Mutating a minibinder against a hemerythrin-like protein

The target, a hemerythrin-like domain-containing protein from Eubacteriales: MDISNLKRQHNEVMNLANYILNNITSSTVEQNLDQIVKNINTITGKLKIHLLNEDKYLYPFLSSSPDTTLNAFGVKYSEEMKEVSKAYEDYKSKYNTVNKVKQNIVEFNKDTEKIFEALSSRIDREEKELYPLLG

The starting binder, 82 residues long: SSPRAAAMEEAYKDFAAIFERRRRKDDDDDDDDDDDTDIDDIIDALQFVLEIFRRSGGNDPSERPAYRKLRDLKDRAKADRS

A model of the two together, with the target as the first chain:
């Protein structure tokens, strides 16, 4: 199974997310609101497809696999991974326009660090533990 | 129909909806507040889902129509890219 496209999608998402995180670290969020919101909406489009594929089709395949290593991964992580997907949808709804981010900069910074830490953790686990078993 | 054929039909519905929504947005004058969908992401997702179904069930003839619909959707998306 070729997993190179899944890794590419992860890299694209994290590159876009890192732009936002750098603005939080540099305290330049208010100066770059237009690009930050553009990145949030681009990440949303990429994640919609990537997470649909993984949560609805890949993880159920793992959970029903006769391969005991794949099955154990699917059983252990399927619901946790869906929780990450739900958390991102809530995040996007909060912050998908410049005005929404502007109204709550402090909360935006905290929520942004939390969601991209959760996504990064999911990505790391998939790339280190799951994808080598598929590829 | 088998549970696997039903899963393939569900995959077709999911990705066809995303593909058709993308085509409608390309025709709209106003592209506000909706996420941007890359046609290459749709193609890659279909390619991967087809591989999942190929690995999970082999060649049951009763599942071939559903599999073919998914493959045809991927081919349509590839044609739309060029």
């Amino acid at each position: 199974m070729d997993i190179s496209n899944l890794k590419r999608q992860h890299n694209e998402v994290m590159n876009l997310a890192n732009y936002i995180l750098n603005n939080i670290t540099s305290s330049t969020v208010e100066q770059n609101l237009d690009q930050i919101v553009k990145n949030i909406n681009t990440i949303t489009g990429k994640l919609k497809i990537h997470l649909l594929n993984e949560d609805k089709y890949l993880y159920p395949f793992l959970s029903s696999s006769p391969d005991t290593t794949l099955n154990a991964f699917g059983v252990k992580y399927s619901e946790e991974m869906k929780e990450v997907s739900k958390a991102y949808e809530d995040y996007k709804s909060k912050y998908n326009t410049v005005n929404k981010v502007k109204q709550n900069i402090v909360e935006f910074n905290k929520d942004t660090e939390k969601i991209f830490e959760a996504l990064s953790s999911r990505i790391d686990r998939e790339e280190k533990e799951l994808y080598p078993l598929l590829g | 129909s088998s549970p696997r054929a039903a899963a393939m039909e569900e995959a077709y519905k999911d990705f066809a909806a995303i593909f058709e929504r993308r085509r409608r947005k390309d025709d709209d004058d106003d592209d506000d507040d909706d996420d941007d969908t890359d046609i290459d992401d749709i193609i890659d997702a279909l390619q991967f889902v087809l591989e999942i179904f190929r690995r999970s069930g082999g060649n049951d003839p009763s599942e071939r129509p559903a599999y073919r619909k998914l493959r045809d959707l991927k081919d349509r998306a590839k044609a739309d890219r060029s």

The site is mostly helical. The binder's first helix lies along target I49, L52, K56 and Y57, its acidic loop passes target T44 and K48, and its second helix reaches from target R8 and K46 to M1, L58 and F61. All structures and binding outcomes here are computed predictions, not measurements. Each candidate is made from, and compared with, the incumbent, the best design so far. Mutations always name binder residues, and the partners they touch are the target's.

What does A7→R + D14→E do, when A7 grazes Y57 and D14 touches L52, salt-bridges K56 and hydrogen-bonds Y57? The calculation strongly disfavors it. E14 keeps those contacts, but R7 finds no lasting partner. Binder E10 loses K56 and binder A11 loses its backbone hydrogen bond to Y57, suggesting that the first helix sits less well.

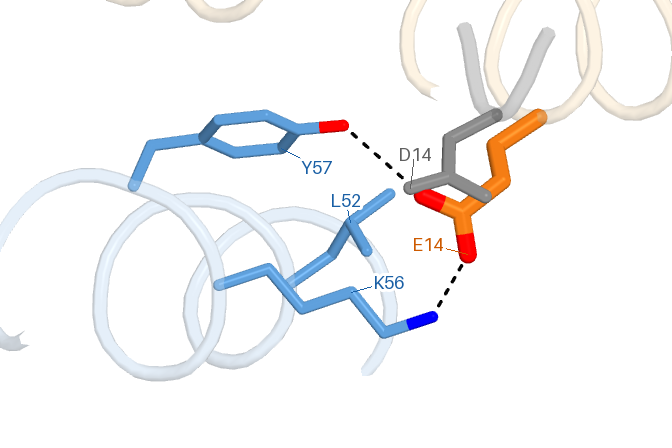
D14→E beside target L52, K56 and Y57, with the old side chain gray, the new one orange and target residues blue. Throughout, dashed lines are the polar contacts of just the one model drawn; the text goes by what most predictions agree on, which may be fewer bonds.

How does A11→Q + F15→W + D41→R fare? A11 nestles against Y57, F15 touches L52 and Y57, and D41 salt-bridges R8 and K46. The candidate is heavily disfavored and cannot be placed reliably on the target. Crowding near Y57 and an arginine facing positive charges are both plausible causes.

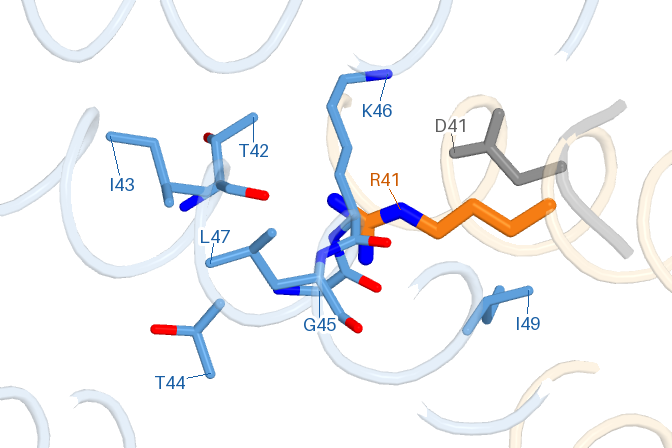
D41→R near target T44, G45, K46 and I49, with the candidate overlaid on the earlier pose.

What about D35→P + F53→L, where D35 touches T44 and salt-bridges K48, and F53 rests against Y57? This pair is disfavored. P35 touches T44 and G45 but has no charge to offer K48, while L53 falls away from Y57. Either loss could matter.

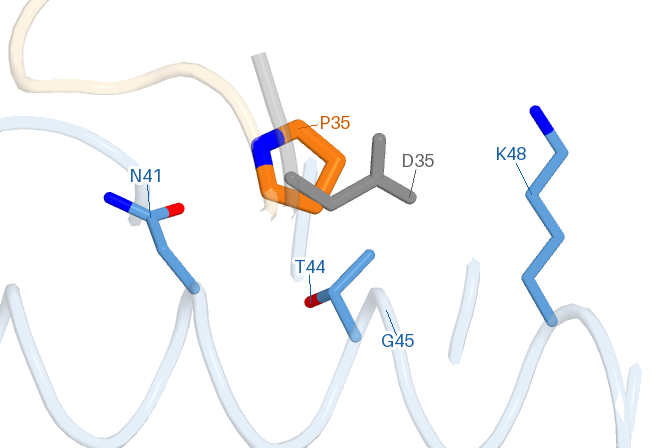
D35→P with target N41, T44, G45 and K48.

What comes of F15→Y + D33→L + A45→Y? F15 meets L52 and Y57, D33 has no regular partner, and A45 brushes I49 and N53. The calculation disfavors this by a wide margin. Y45 reaches L6, Q9, I49, H50 and N53, hydrogen-bonding Q9 and H50, and L33 skims K48. However, Y15 misses Y57 and binder D14 no longer rests against K56. The bulky Y45 may gain its contacts at the expense of the overall fit.

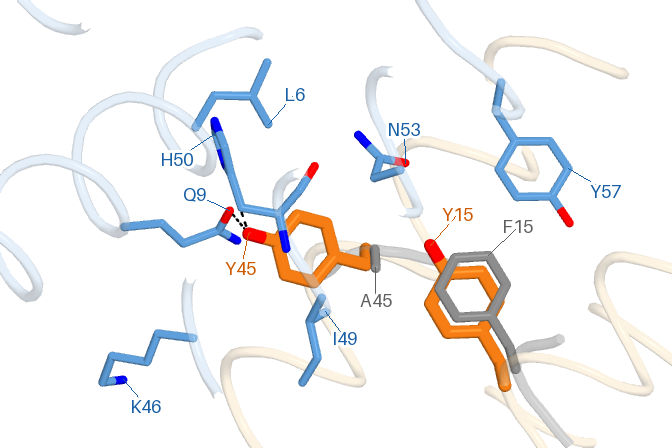
A45→Y and F15→Y among target L6, Q9, I49, H50, N53 and Y57.

How does A11→L + D14→E compare, given that both original residues hydrogen-bond Y57, A11 through its backbone? It is strongly disfavored, and no dependable binding arrangement emerges. Lengthening two side chains beside the same tyrosine may leave too little room.

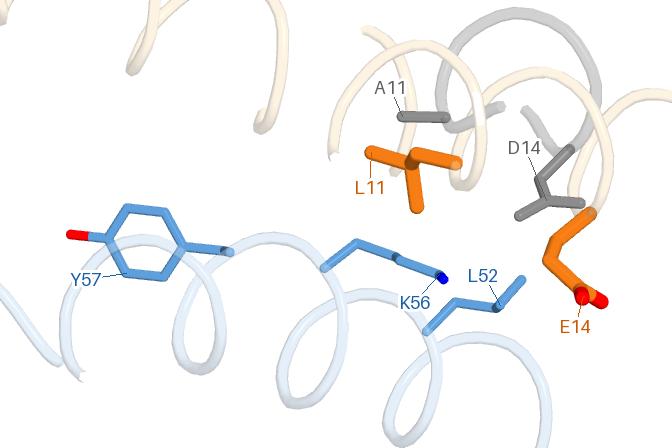
D14→E and A11→L near target L52, K56 and Y57.

Where does E10→M + A11→Y + D35→T lead? E10 salt-bridges K56, A11 sits against Y57, and D35 pairs with K48. The calculation heavily disfavors the candidate and leaves its position uncertain. It removes lysine-facing acids and puts a ring in place of a methyl group, any of which could be responsible.

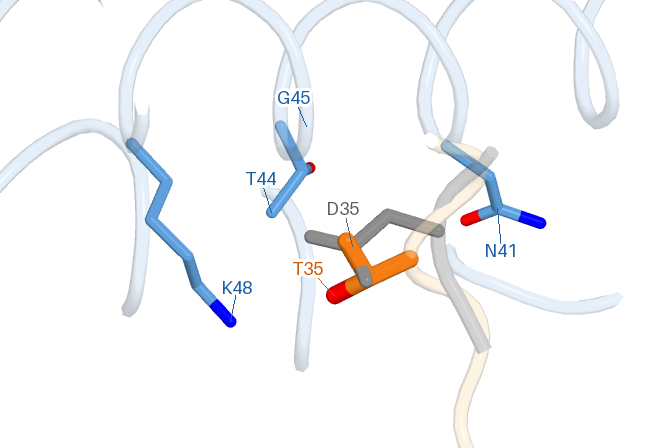
D35→T with target N41, T44, G45 and K48.

What happens with A7→L + E51→Y, where A7 lightly meets Y57 and E51 lies against M1? This is strongly disfavored. L7 reaches Y57 and F61, and Y51 adds L134, including a hydrogen bond to its backbone. Meanwhile binder I52 and F53 both leave Y57, so the new contacts may pull the binder away from the middle of the site.

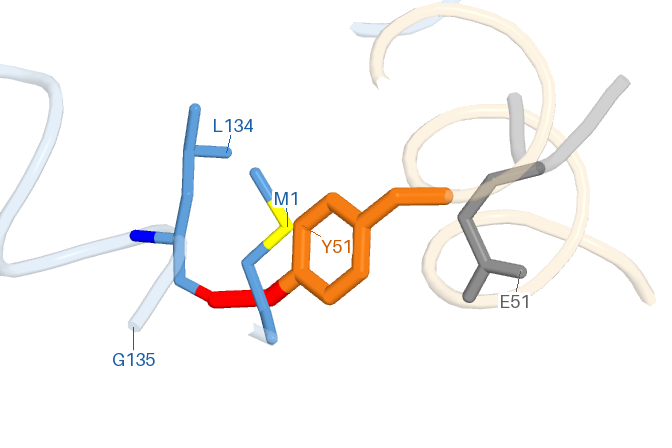
E51→Y with target M1, L134 and G135.

What is the effect of D14→E + D29→E + A45→G? D14 engages L52, K56 and Y57, D29 is free of the target, and A45 skims I49 and N53. The calculation is roughly indifferent. E14 keeps L52 and the K56 salt bridge but loses its bond to Y57, E29 stays free, and the G45 backbone hydrogen-bonds N53. Gains and losses may cancel, and glutamate at 14 is evidently tolerable in some company.

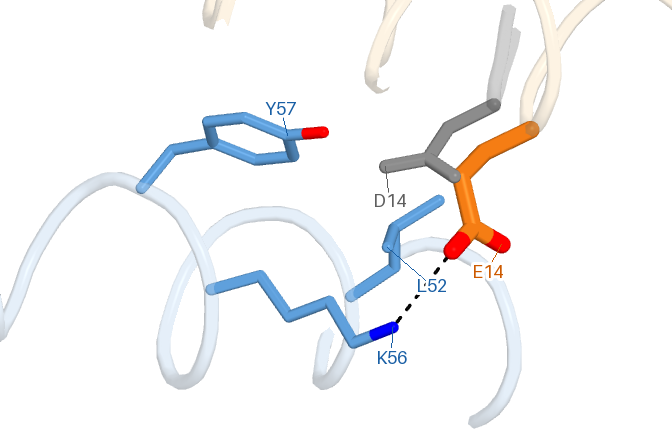
D14→E alongside target L52, K56 and Y57.

How about D35→T + A45→I + F48→P, when D35 pairs with K48, A45 lies near I49 and N53, and F48 covers M1, L6 and L58? The candidate is sharply disfavored, with no trustworthy model of the complex. Proline removes a broad hydrophobic contact and probably distorts the second helix, though the other mutations may contribute.

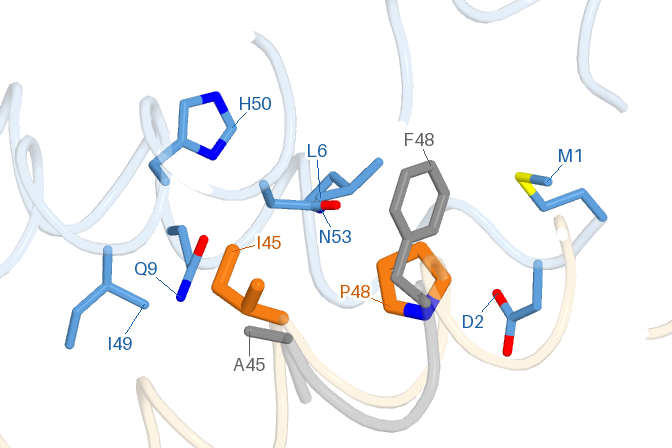
F48→P and A45→I near target M1, L6, I49 and N53.

What does A7→R + D36→I + A45→G bring? All three originals make only glancing contact: A7 with Y57, D36 with N41 and target G45, and A45 with I49 and N53. The calculation favors this candidate, which becomes the incumbent. R7 hydrogen-bonds the K56 backbone, I36 lies against N41 with a hydrogen bond between their backbones, and binder G45 bonds to N53. These anchors may act together, since R7 and G45 have each appeared before without an overall gain, and I36 is untested alone.

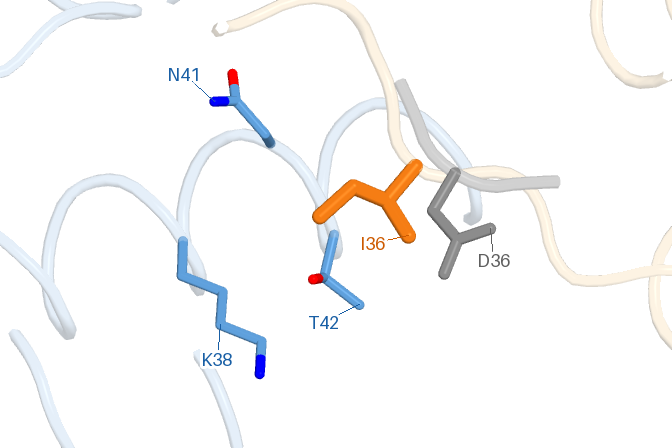
D36→I beside target K38, N41 and T42.

How does D40→T + E51→Q compare, with D40 lacking a stable partner and E51 touching M1? It is favored by the calculation, and both mutations join the incumbent. T40 grazes R8, while Q51 keeps M1 and hydrogen-bonds the D2 backbone. Binder D41 regains the R8 salt bridge lost in the previous step and also bonds to Q9. A neutral amide plausibly suits the acidic D2 better than glutamate does, but the credit cannot be divided.

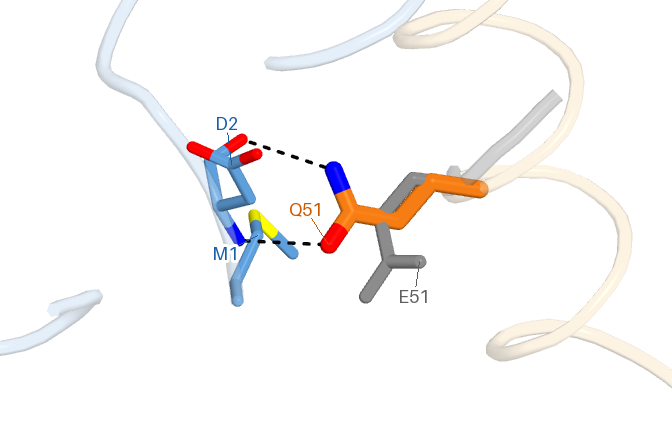
E51→Q with target M1 and D2.

What follows from E20→D + D32→P, at two positions with no consistent target contact? The calculation rates it about even, so the incumbent stays. D20 remains unengaged, the P32 backbone hydrogen-bonds N41, and binder D14 loosens against K56. These peripheral positions seem tolerant.

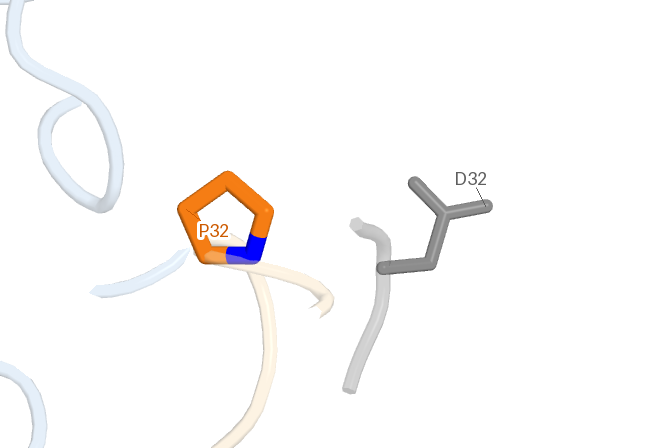
D32→P, with the old binder overlaid on the new pose and no target residue near enough to draw.

What does A11→L + I43→V do, given that A11 touches and hydrogen-bonds Y57 while I43 has no regular target partner? It is strongly disfavored. V43 stays out of contact. L11 touches L52 and Y57 but loses the backbone bond, and binder D14 loses its own bond to Y57. The leucine probably wedges this close-fitting region apart.

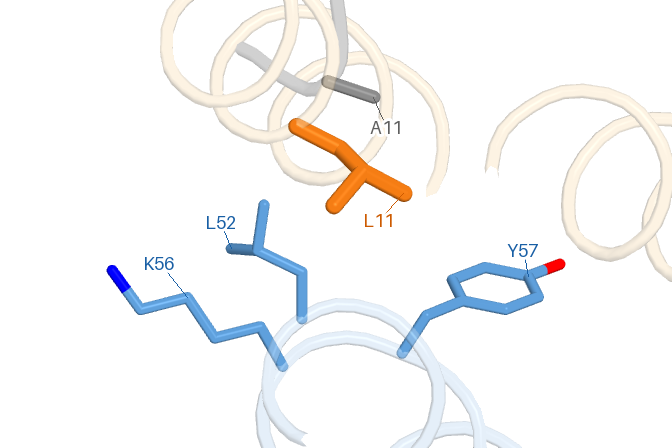
A11→L with target L52, K56 and Y57.

And A11→L + D35→P, where A11 adjoins Y57 and D35 now salt-bridges both K48 and K92? The calculation disfavors it heavily. P35 retains only T44, and once more neither position 11 nor binder D14 hydrogen-bonds Y57. Crowding and lost charge pairing may both contribute.

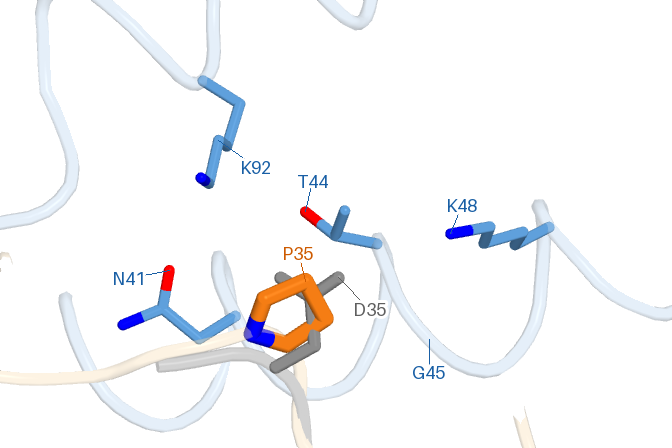
D35→P among target N41, T44, G45, K48 and K92.

How does A11→L + V49→I + F53→L fare, changing three residues that all touch Y57? It is disfavored by a large margin. L11 and L53 have no lasting target contact, binder I49 only brushes N53, and binder R7 loses its bond to K56. The enclosure around the tyrosine appears to come undone.

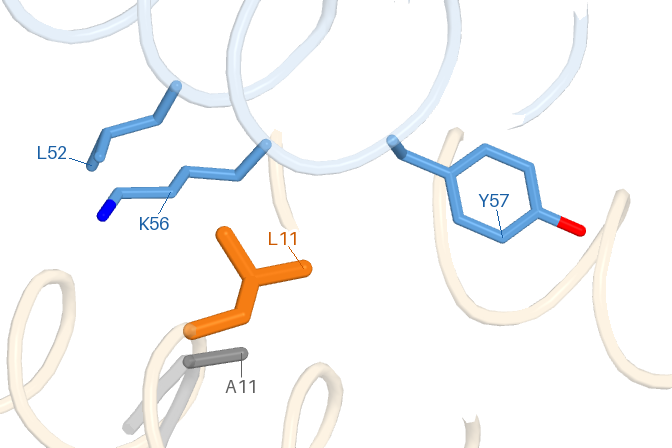
A11→L near target L52, K56 and Y57.

What about D34→A + V49→I, where D34 grazes N41 and V49 leans on Y57? The calculation neither favors nor disfavors it appreciably, and it is not kept. A34 still grazes N41, and binder I49 holds Y57 while adding N53, although binder R7 loses its K56 bond. Isoleucine seems to fit here, which points to its companions as the trouble in the previous candidate.

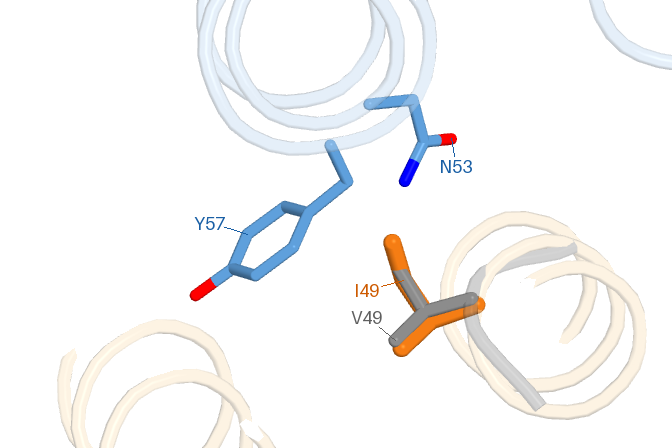
V49→I with target N53 and Y57.

What results from F15→T + R55→I, when F15 rests on L52 and R55 on M1 and F61? The pair is disfavored. I55 keeps both partners, but T15 scarcely reaches L52, and binder G45 loses its bond to N53. Reduced hydrophobic cover at 15 is a likely cause, though it is not isolated.

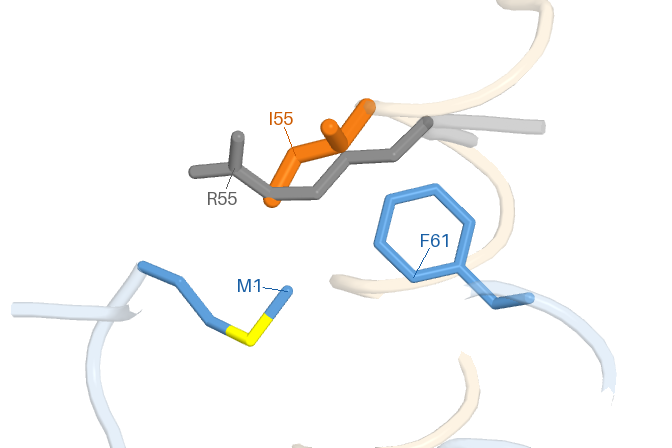
R55→I with target M1 and F61.

The best design overall carries A7→R + D36→I + D40→T + A45→G + E51→Q. It is favored over the starting binder, and its interface is modelled with confidence.

Its sequence: SSPRAARMEEAYKDFAAIFERRRRKDDDDDDDDDDITDITDIIDGLQFVLQIFRRSGGNDPSERPAYRKLRDLKDRAKADRS

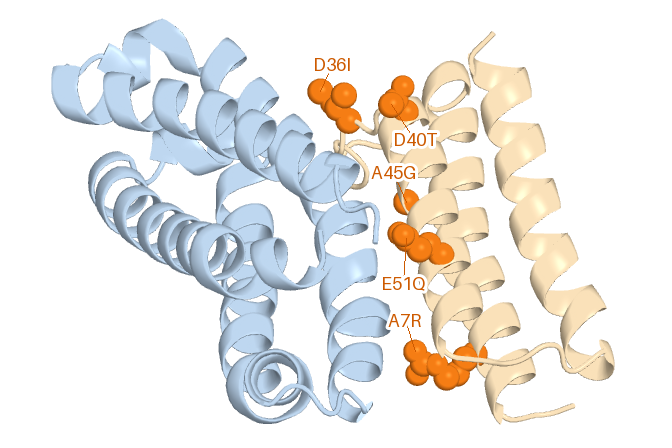
The whole final complex, with the target pale blue, the binder pale orange and side chains that differ from the start as orange spheres.

The predictions favor a binder that fits closely around target Y57, with a small alanine at 11, valine or isoleucine at 49 and phenylalanine at 53. Binder F15 covers target L52, while binder F48 and I52 supply hydrophobic bulk for the patch around target L6, L58 and F61. Acids at binder 10 and 14 pair with target K56, at 35 with K48 and K92, and at 41 and 44 with R8. Hydrogen bonds from binder R7, Q51 and the backbones of I36 and G45 complete the favored arrangement.

The predictions argue most consistently against enlarging binder position 11: every candidate that does so is strongly disfavored, although always with other mutations present. On similarly shared evidence, they discourage bulk at 45, proline at 48, smaller side chains at 15 or 53, and removing acids that face the target's lysines and arginine. Added contacts appear to count for little if they disturb the fit around target K56 and Y57.